# Tuning a minibinder against a RICIN domain-containing protein

The starting design is a 64-residue minibinder that lays four strands and their neighboring loops against a RICIN domain-containing protein from Nonomuraea.

Target: MTPVSLLRRLTCLIAAAGLSLGLASSAQATTMLKADPNPAVWSWVDENRTYKIDNVVTGGHLVPEGWGLNSTEGLPIYSAVSDAGNGWKFQQRRHSDGWAYHQIKNIHTNRCIKPGPLGGLNRTLVIQVACNTSDSSQYWRVERSPYNRDEVQFVNHSSGEAFRPWTDVNVDQWVFLTNPGVRATYWALDAV

Starting design: MSMKLVDTEVFEVEVDGKTYFVMIFTYLIKKTETTRDYLILIIVYNENGRSVARKEIYIRVRLE

Predicted structure:
Amino acid sequence: MTPVSLLRRLTCLIAAAGLSLGLASSAQATTMLKADPNPAVWSWVDENRTYKIDNVVTGGHLVPEGWGLNSTEGLPIYSAVSDAGNGWKFQQRRHSDGWAYHQIKNIHTNRCIKPGPLGGLNRTLVIQVACNTSDSSQYWRVERSPYNRDEVQFVNHSSGEAFRPWTDVNVDQWVFLTNPGVRATYWALDAV
Amino acid sequence: MSMKLVDTEVFEVEVDGKTYFVMIFTYLIKKTETTRDYLILIIVYNENGRSVARKEIYIRVRLE
Repeated sequence: MTPVSLLRRLTCLIAAAGLSLGLASSAQATTMLKADPNPAVWSWVDENRTYKIDNVVTGGHLVPEGWGLNSTEGLPIYSAVSDAGNGWKFQQRRHSDGWAYHQIKNIHTNRCIKPGPLGGLNRTLVIQVACNTSDSSQYWRVERSPYNRDEVQFVNHSSGEAFRPWTDVNVDQWVFLTNPGVRATYWALDAV
Repeated sequence: MSMKLVDTEVFEVEVDGKTYFVMIFTYLIKKTETTRDYLILIIVYNENGRSVARKEIYIRVRLE
């Protein structure tokens, strides 16, 4: 192993450690002067309400794949033209780093969402699974947009990533995890 | 029915210059001392992740 190879490996670890400090998430929330001064409080999501989740760029509706099949375990969620299946609840299960993190559960499949396998273009899919309160990857903070307080993104507790539709066009398509703060990672959250 | 997801595979394939993705989900649906029953769910997606085909295959594997 050459010294250059070792240095490149250490540089990657330092970069990952900087990202994993959650400093960007916690510091971003503090730097942005969030509309709710205590993000551990659930004041903008109500655990007893059902929400529709719609993308602010595409207008696409967040829905689960395979609704109506014998099993939906492990199937992706996606952004859809049709509103069928767009019904979500938030469960506040975990407080961490000054944030409240929630499981996001579909009311039709009764499954919680988490990071899934890689799809095309080396992009991580979002899948639905049996809700497990011990699985930290099923937890998401609801982070308000610094530019429009009616818009939110869902940042994963384990990966620090947020999901968006595959493209900027309103078609049936996967969502994928990417860096938070991209315009298409924002969603309108409407109580029903 | 209590199905347990035991495997997920994602494949990229090219047909006539177009890219597709195939996801294969394997569920264990029934288990006895001598048999295992599986559901194989195959979903084909276009390059943006819109499903364009699906198929369910039921398989019984006899042990010994």

The binder's second and third strands cover the target's stretch from Leu69 to Pro76, while the binder loop around Asn48 meets the target's Trp166, Asp172 and Trp174. All structures here are predicted, and each mutation's effect is inferred from how a model rates the interface, with nothing measured. Every mutant is compared with the baseline, the best design so far.

## The second strand and the loop beside target Trp166

Glu47Gln is disfavored by the calculation. Binder residue 47 hydrogen-bonds to the target's Trp166 through its backbone, and glutamine keeps that bond. A negative charge is removed and the pose shifts, but the contacts do not explain the setback.

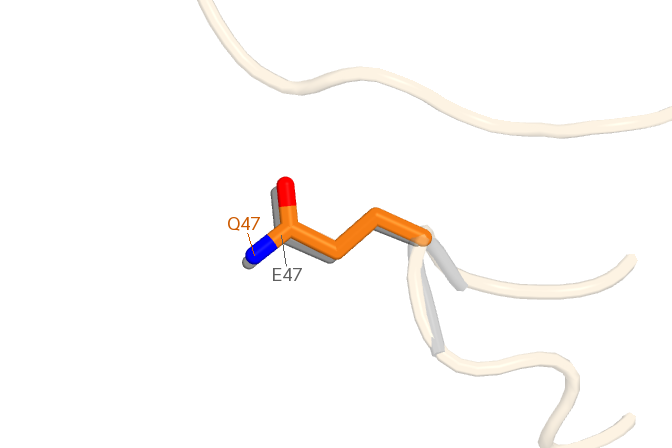
Glu47Gln, with no target residue near enough to draw; in the close-ups, the old side chain is gray, the new one orange and target residues blue. Each close-up shows one of several predicted models, with close polar atoms joined by dashes; the discussion ignores those that don't recur across predictions.

The calculation strongly disfavors Tyr27Leu. This second-strand tyrosine rests against the target's Ser71 and Glu73 and hydrogen-bonds to the Glu73 backbone. With leucine, the model cannot place the binder reliably. Leucine is shorter and has no hydroxyl, so the loss of reach, the bond or both may be responsible.

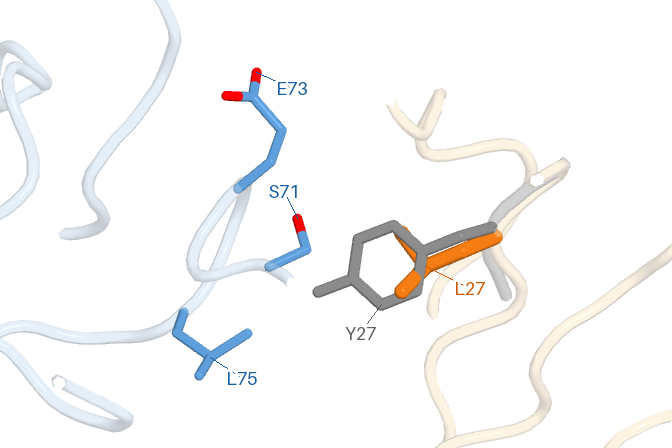
Tyr27Leu laid onto the baseline pose, with target Ser71, Glu73 and Leu75.

Phe25Ser, on the same strand, is also heavily disfavored. The phenylalanine covers the target's Gly74 and Leu75, whereas the serine mutant has no dependable docking position. Glycine leaves the backbone exposed for a flat ring to lie on, and a small polar side chain probably cannot cover this nonpolar patch.

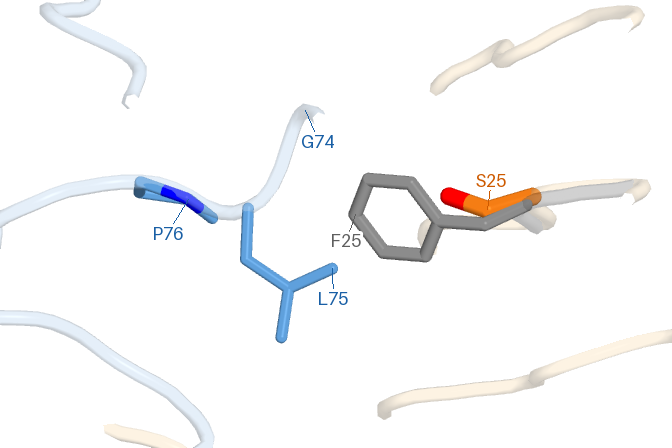
Phe25Ser laid onto the baseline pose, with target Gly74, Leu75 and Pro76.

Arg50Lys is favored by the calculation and becomes the baseline. In this binder loop, both arginine and lysine lie against the target's Asp172, offering positive charge to an acidic neighbor. Lysine's slimmer tip may fit more easily, although the unchanged contact leaves the reason open.

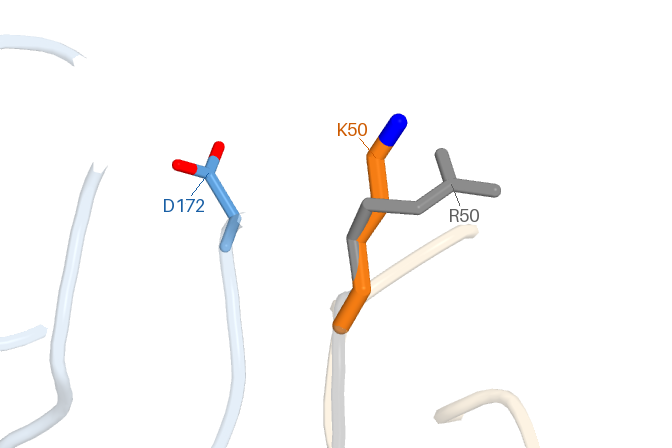
Arg50Lys beside target Asp172.

## Around target Trp174 and Leu69

Met23Phe is disfavored by a wide margin. The second-strand methionine touches the target's Pro76 and Leu125. Phenylalanine keeps Leu125 and reaches Trp174 but gives up Pro76, which the binder's Tyr45 picks up as the pose shifts. A flexible chain seems to suit this space better than a rigid ring, even though both are hydrophobic.

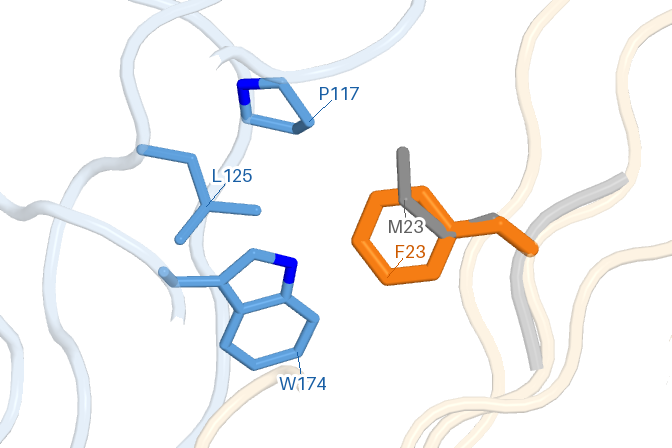
Met23Phe with target Pro117, Leu125 and Trp174, the old binder laid onto the new pose.

Tyr45Asn fares far worse than the baseline in the calculation. At this stage the third-strand tyrosine lies against the target's Glu65 and Trp174 and hydrogen-bonds to Glu65. The asparagine mutant yields no trustworthy pose. Asparagine can form hydrogen bonds, but it likely lacks the length and aromatic surface to span these two partners.

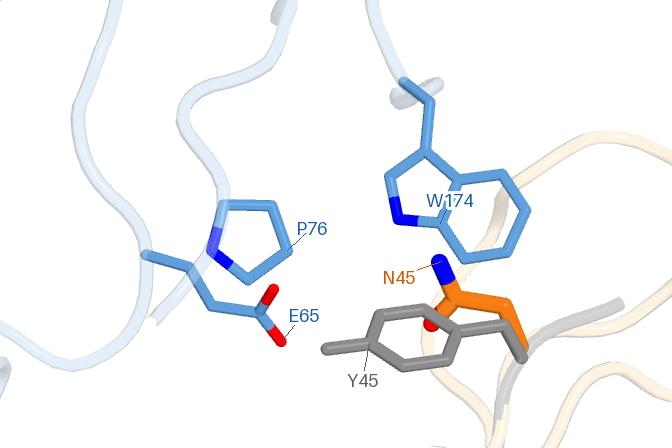
Tyr45Asn laid onto the baseline pose, with target Glu65, Pro76 and Trp174.

The calculation is indifferent to Arg54His, so arginine stays. Either side chain on this fourth strand contacts the target's Leu69. The pose moves, with the binder's Glu56 meeting target Asn70 and its Met3 leaving target Ser71, changes that may offset each other.

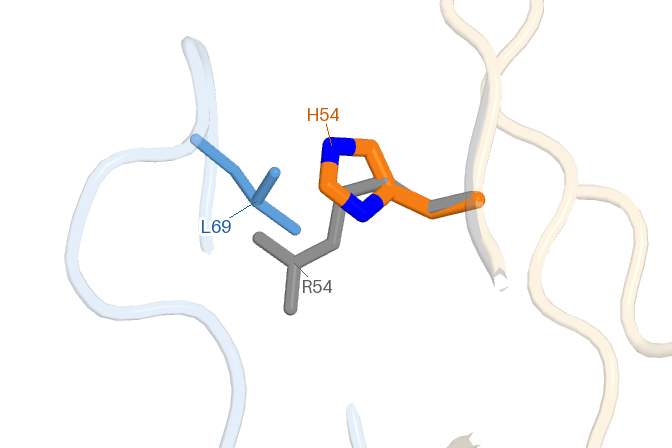
Arg54His with target Leu69, the old binder laid onto the new pose.

## The binder's N-terminus and the target's acidic residues

Leu5Met is sharply disfavored. Leucine, on the first strand, sits against the target's Glu73, and methionine touches both Glu73 and Gly74. An added contact is therefore no guarantee of improvement. Leucine's compact, branched shape may matter, though the contacts do not account for so large a drop.

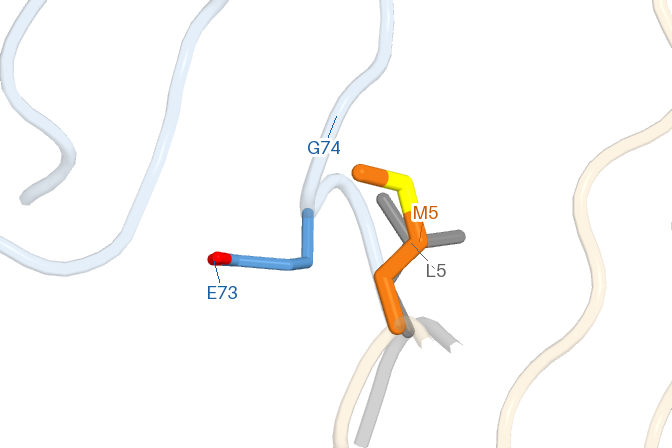
Leu5Met beside target Glu73 and Gly74.

The calculation also disfavors Leu5Ala, though less severely. Alanine only grazes the target's Glu73, and the pose shifts. Since both a longer and a shorter side chain do worse, this position appears to need a particular fit.

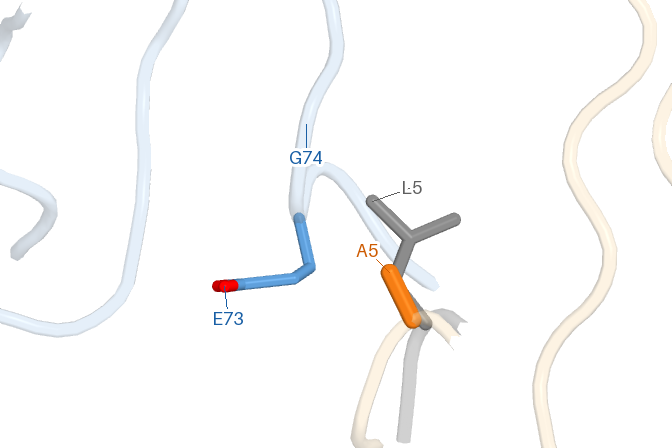
Leu5Ala beside target Glu73 and Gly74.

Met3His is neither favored nor disfavored, and is not kept. Methionine, in the binder's N-terminal loop, touches the target's Asn70 and Ser71, while histidine retains only Ser71 in a shifted pose. The contact with Asn70 from this position seems dispensable.

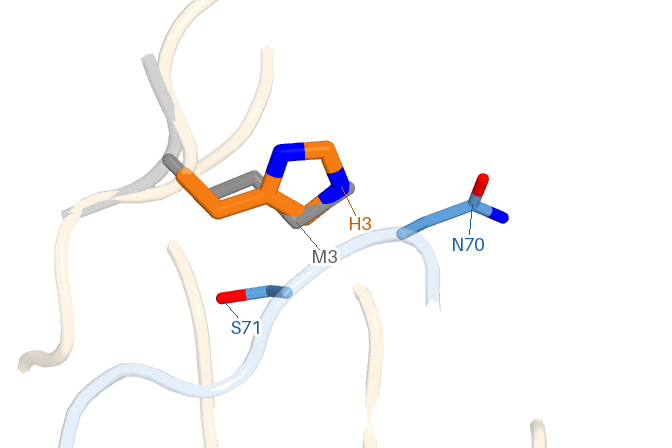
Met3His with target Asn70 and Ser71, the old binder laid onto the new pose.

Back on the third strand, Tyr45Glu is strongly disfavored. The tyrosine's hydrogen bond to target Glu65 and its contact with Trp174 give way to an uncertain pose. Repulsion from Glu65 could contribute, but neutral asparagine also fares badly, so losing the tyrosine itself is the simpler explanation.

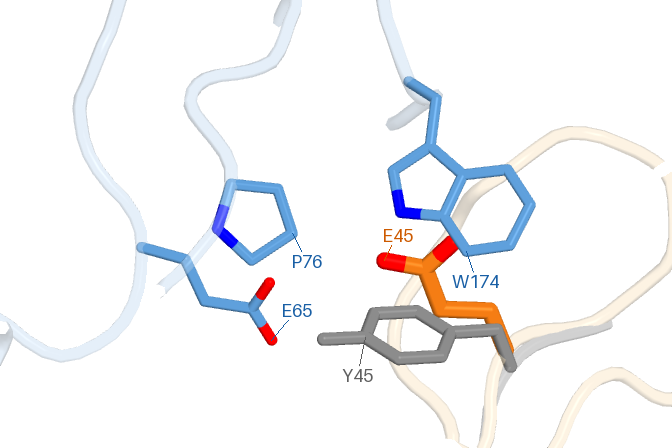
Tyr45Glu laid onto the baseline pose, with target Glu65, Pro76 and Trp174.

## Across the strands and their flanking loops

The calculation favors Phe21Tyr, which joins Lys50 in the baseline. Both rings sit on the second strand against the target's Gly120 and Trp174, and the pose shifts with the mutation. Tyrosine preserves the aromatic surface and adds a hydroxyl that may suit a partly exposed site. No hydrogen bond from it to the target appears, so the cause is uncertain.

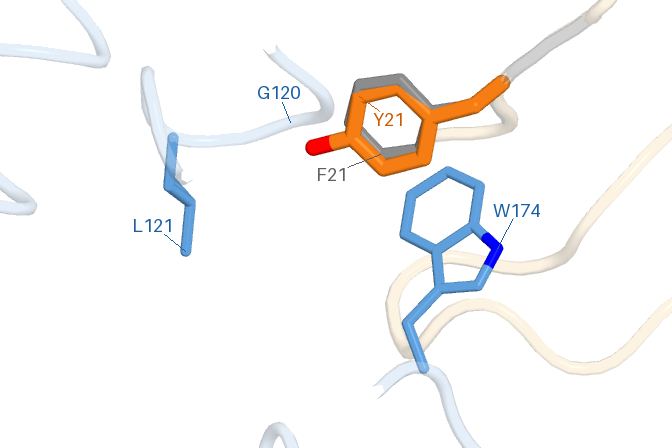
Phe21Tyr with target Gly120, Leu121 and Trp174, the old binder laid onto the new pose.

Leu41Gln comes out disfavored. The third-strand leucine nestles against the target's Leu69 and Leu75, whereas glutamine merely brushes these two and Ser71. A polar amide is probably a poor partner for a pair of hydrophobic side chains.

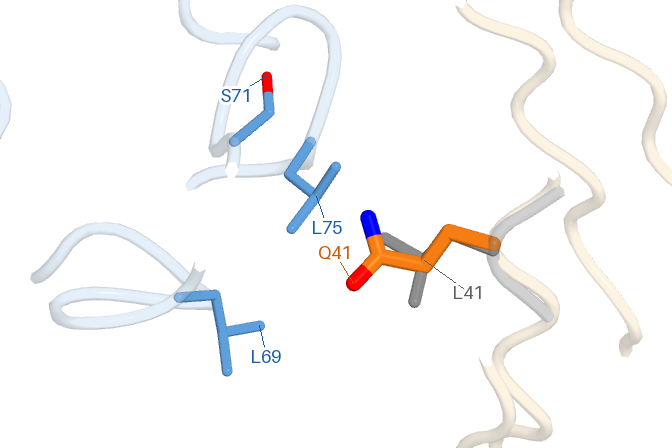
Leu41Gln among target Leu69, Ser71 and Leu75.

Leu5Phe is likewise disfavored by the calculation. Like methionine, the ring adds target Gly74 to the existing Glu73 contact. The pose shifts and the binder's Thr8 reaches target Pro117, without net benefit. Leucine thus outperforms smaller, longer and aromatic replacements, which suggests that shape counts for more than hydrophobicity alone.

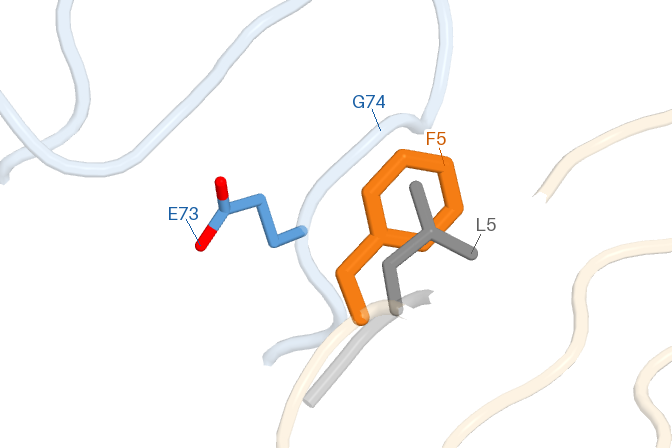
Leu5Phe with target Glu73 and Gly74, the old binder laid onto the new pose.

Asp16Gly leaves the calculation essentially unmoved, and aspartate stays. Neither residue in this binder loop makes lasting contact with the target, which may explain the tolerance despite a shift in pose.

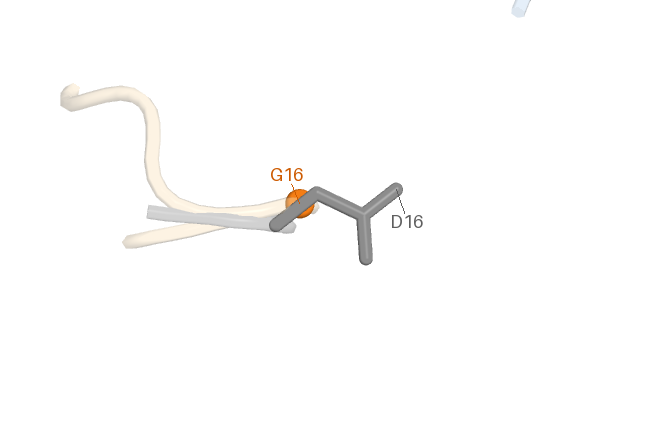
Asp16Gly, the old binder laid onto the new pose, with no target residue near enough to draw.

Met3Arg is a neutral change in the calculation and is not carried forward. Arginine touches the target's Asn70 and Ser71 just as methionine does, in a shifted pose. Together with the histidine result, this suggests a position with little chemical preference.

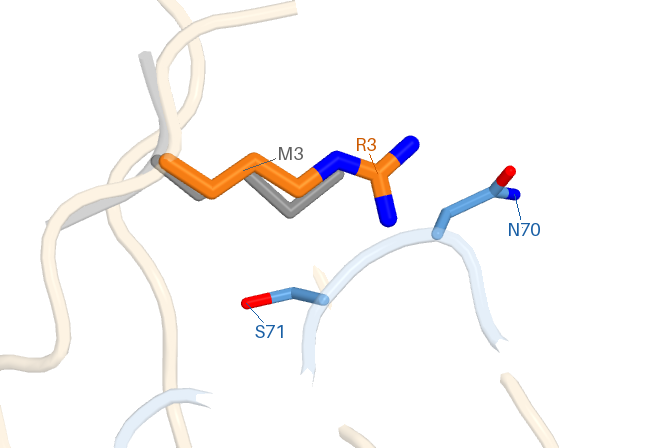
Met3Arg with target Asn70 and Ser71, the old binder laid onto the new pose.

The calculation disfavors Phe25Tyr. Tyrosine keeps the target's Leu75 but loses Gly74. As the pose shifts, the binder's Val10 leaves target Pro117, and its Met23 leaves Pro76 and Leu125. The ring does better than serine, yet this patch seems to prefer it fully nonpolar. The same added hydroxyl is favored at position 21, so its value depends on its surroundings.

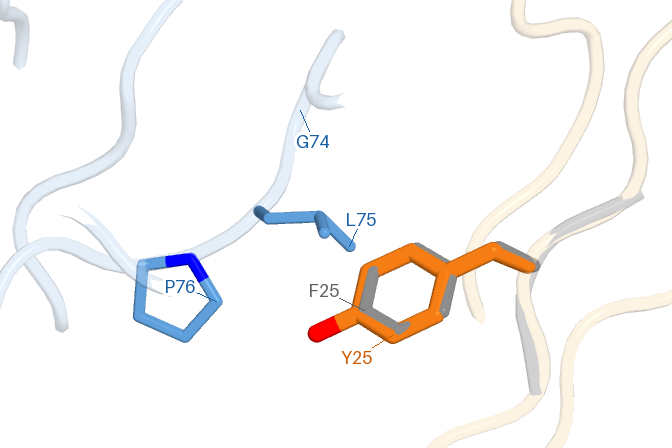
Phe25Tyr with target Gly74, Leu75 and Pro76, the old binder laid onto the new pose.

## The interface as a whole

The best design carries Arg50Lys and Phe21Tyr. The calculation strongly favors it over the start and models its interface with confidence.

Final design: MSMKLVDTEVFEVEVDGKTYYVMIFTYLIKKTETTRDYLILIIVYNENGKSVARKEIYIRVRLE

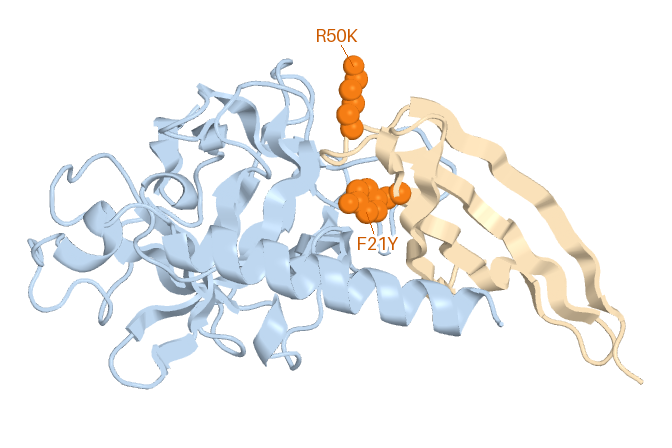
The final complex, with the target pale blue, the binder pale orange and the side chains of Tyr21 and Lys50 as orange spheres.

Compared with the start, the binder's Met23 also touches target Trp174, and its Ser51 and Glu56 hydrogen-bond to target Glu65 and Asn70, respectively.

For this target, the predictions favor a nonpolar center on the binder: Phe25 over target Gly74 and Leu75, Leu41 against Leu69 and Leu75, and flexible Met23 by Pro76 and Leu125. Around it they favor tyrosines, with Tyr27 bonding to the target's Glu73 backbone, Tyr45 spanning Glu65 and Trp174, and Tyr21 against Gly120 and Trp174. They also prefer branched Leu5 beside target Glu73, Lys50 beside Asp172, and glutamate over glutamine at position 47.

Binder positions 3, 16 and 54 tolerate the replacements tried. The changes to avoid, according to the predictions, are polar groups at 25 or 41, loss of the tyrosine at 27 or 45, a rigid ring at 23, and reshaping the leucine at 5.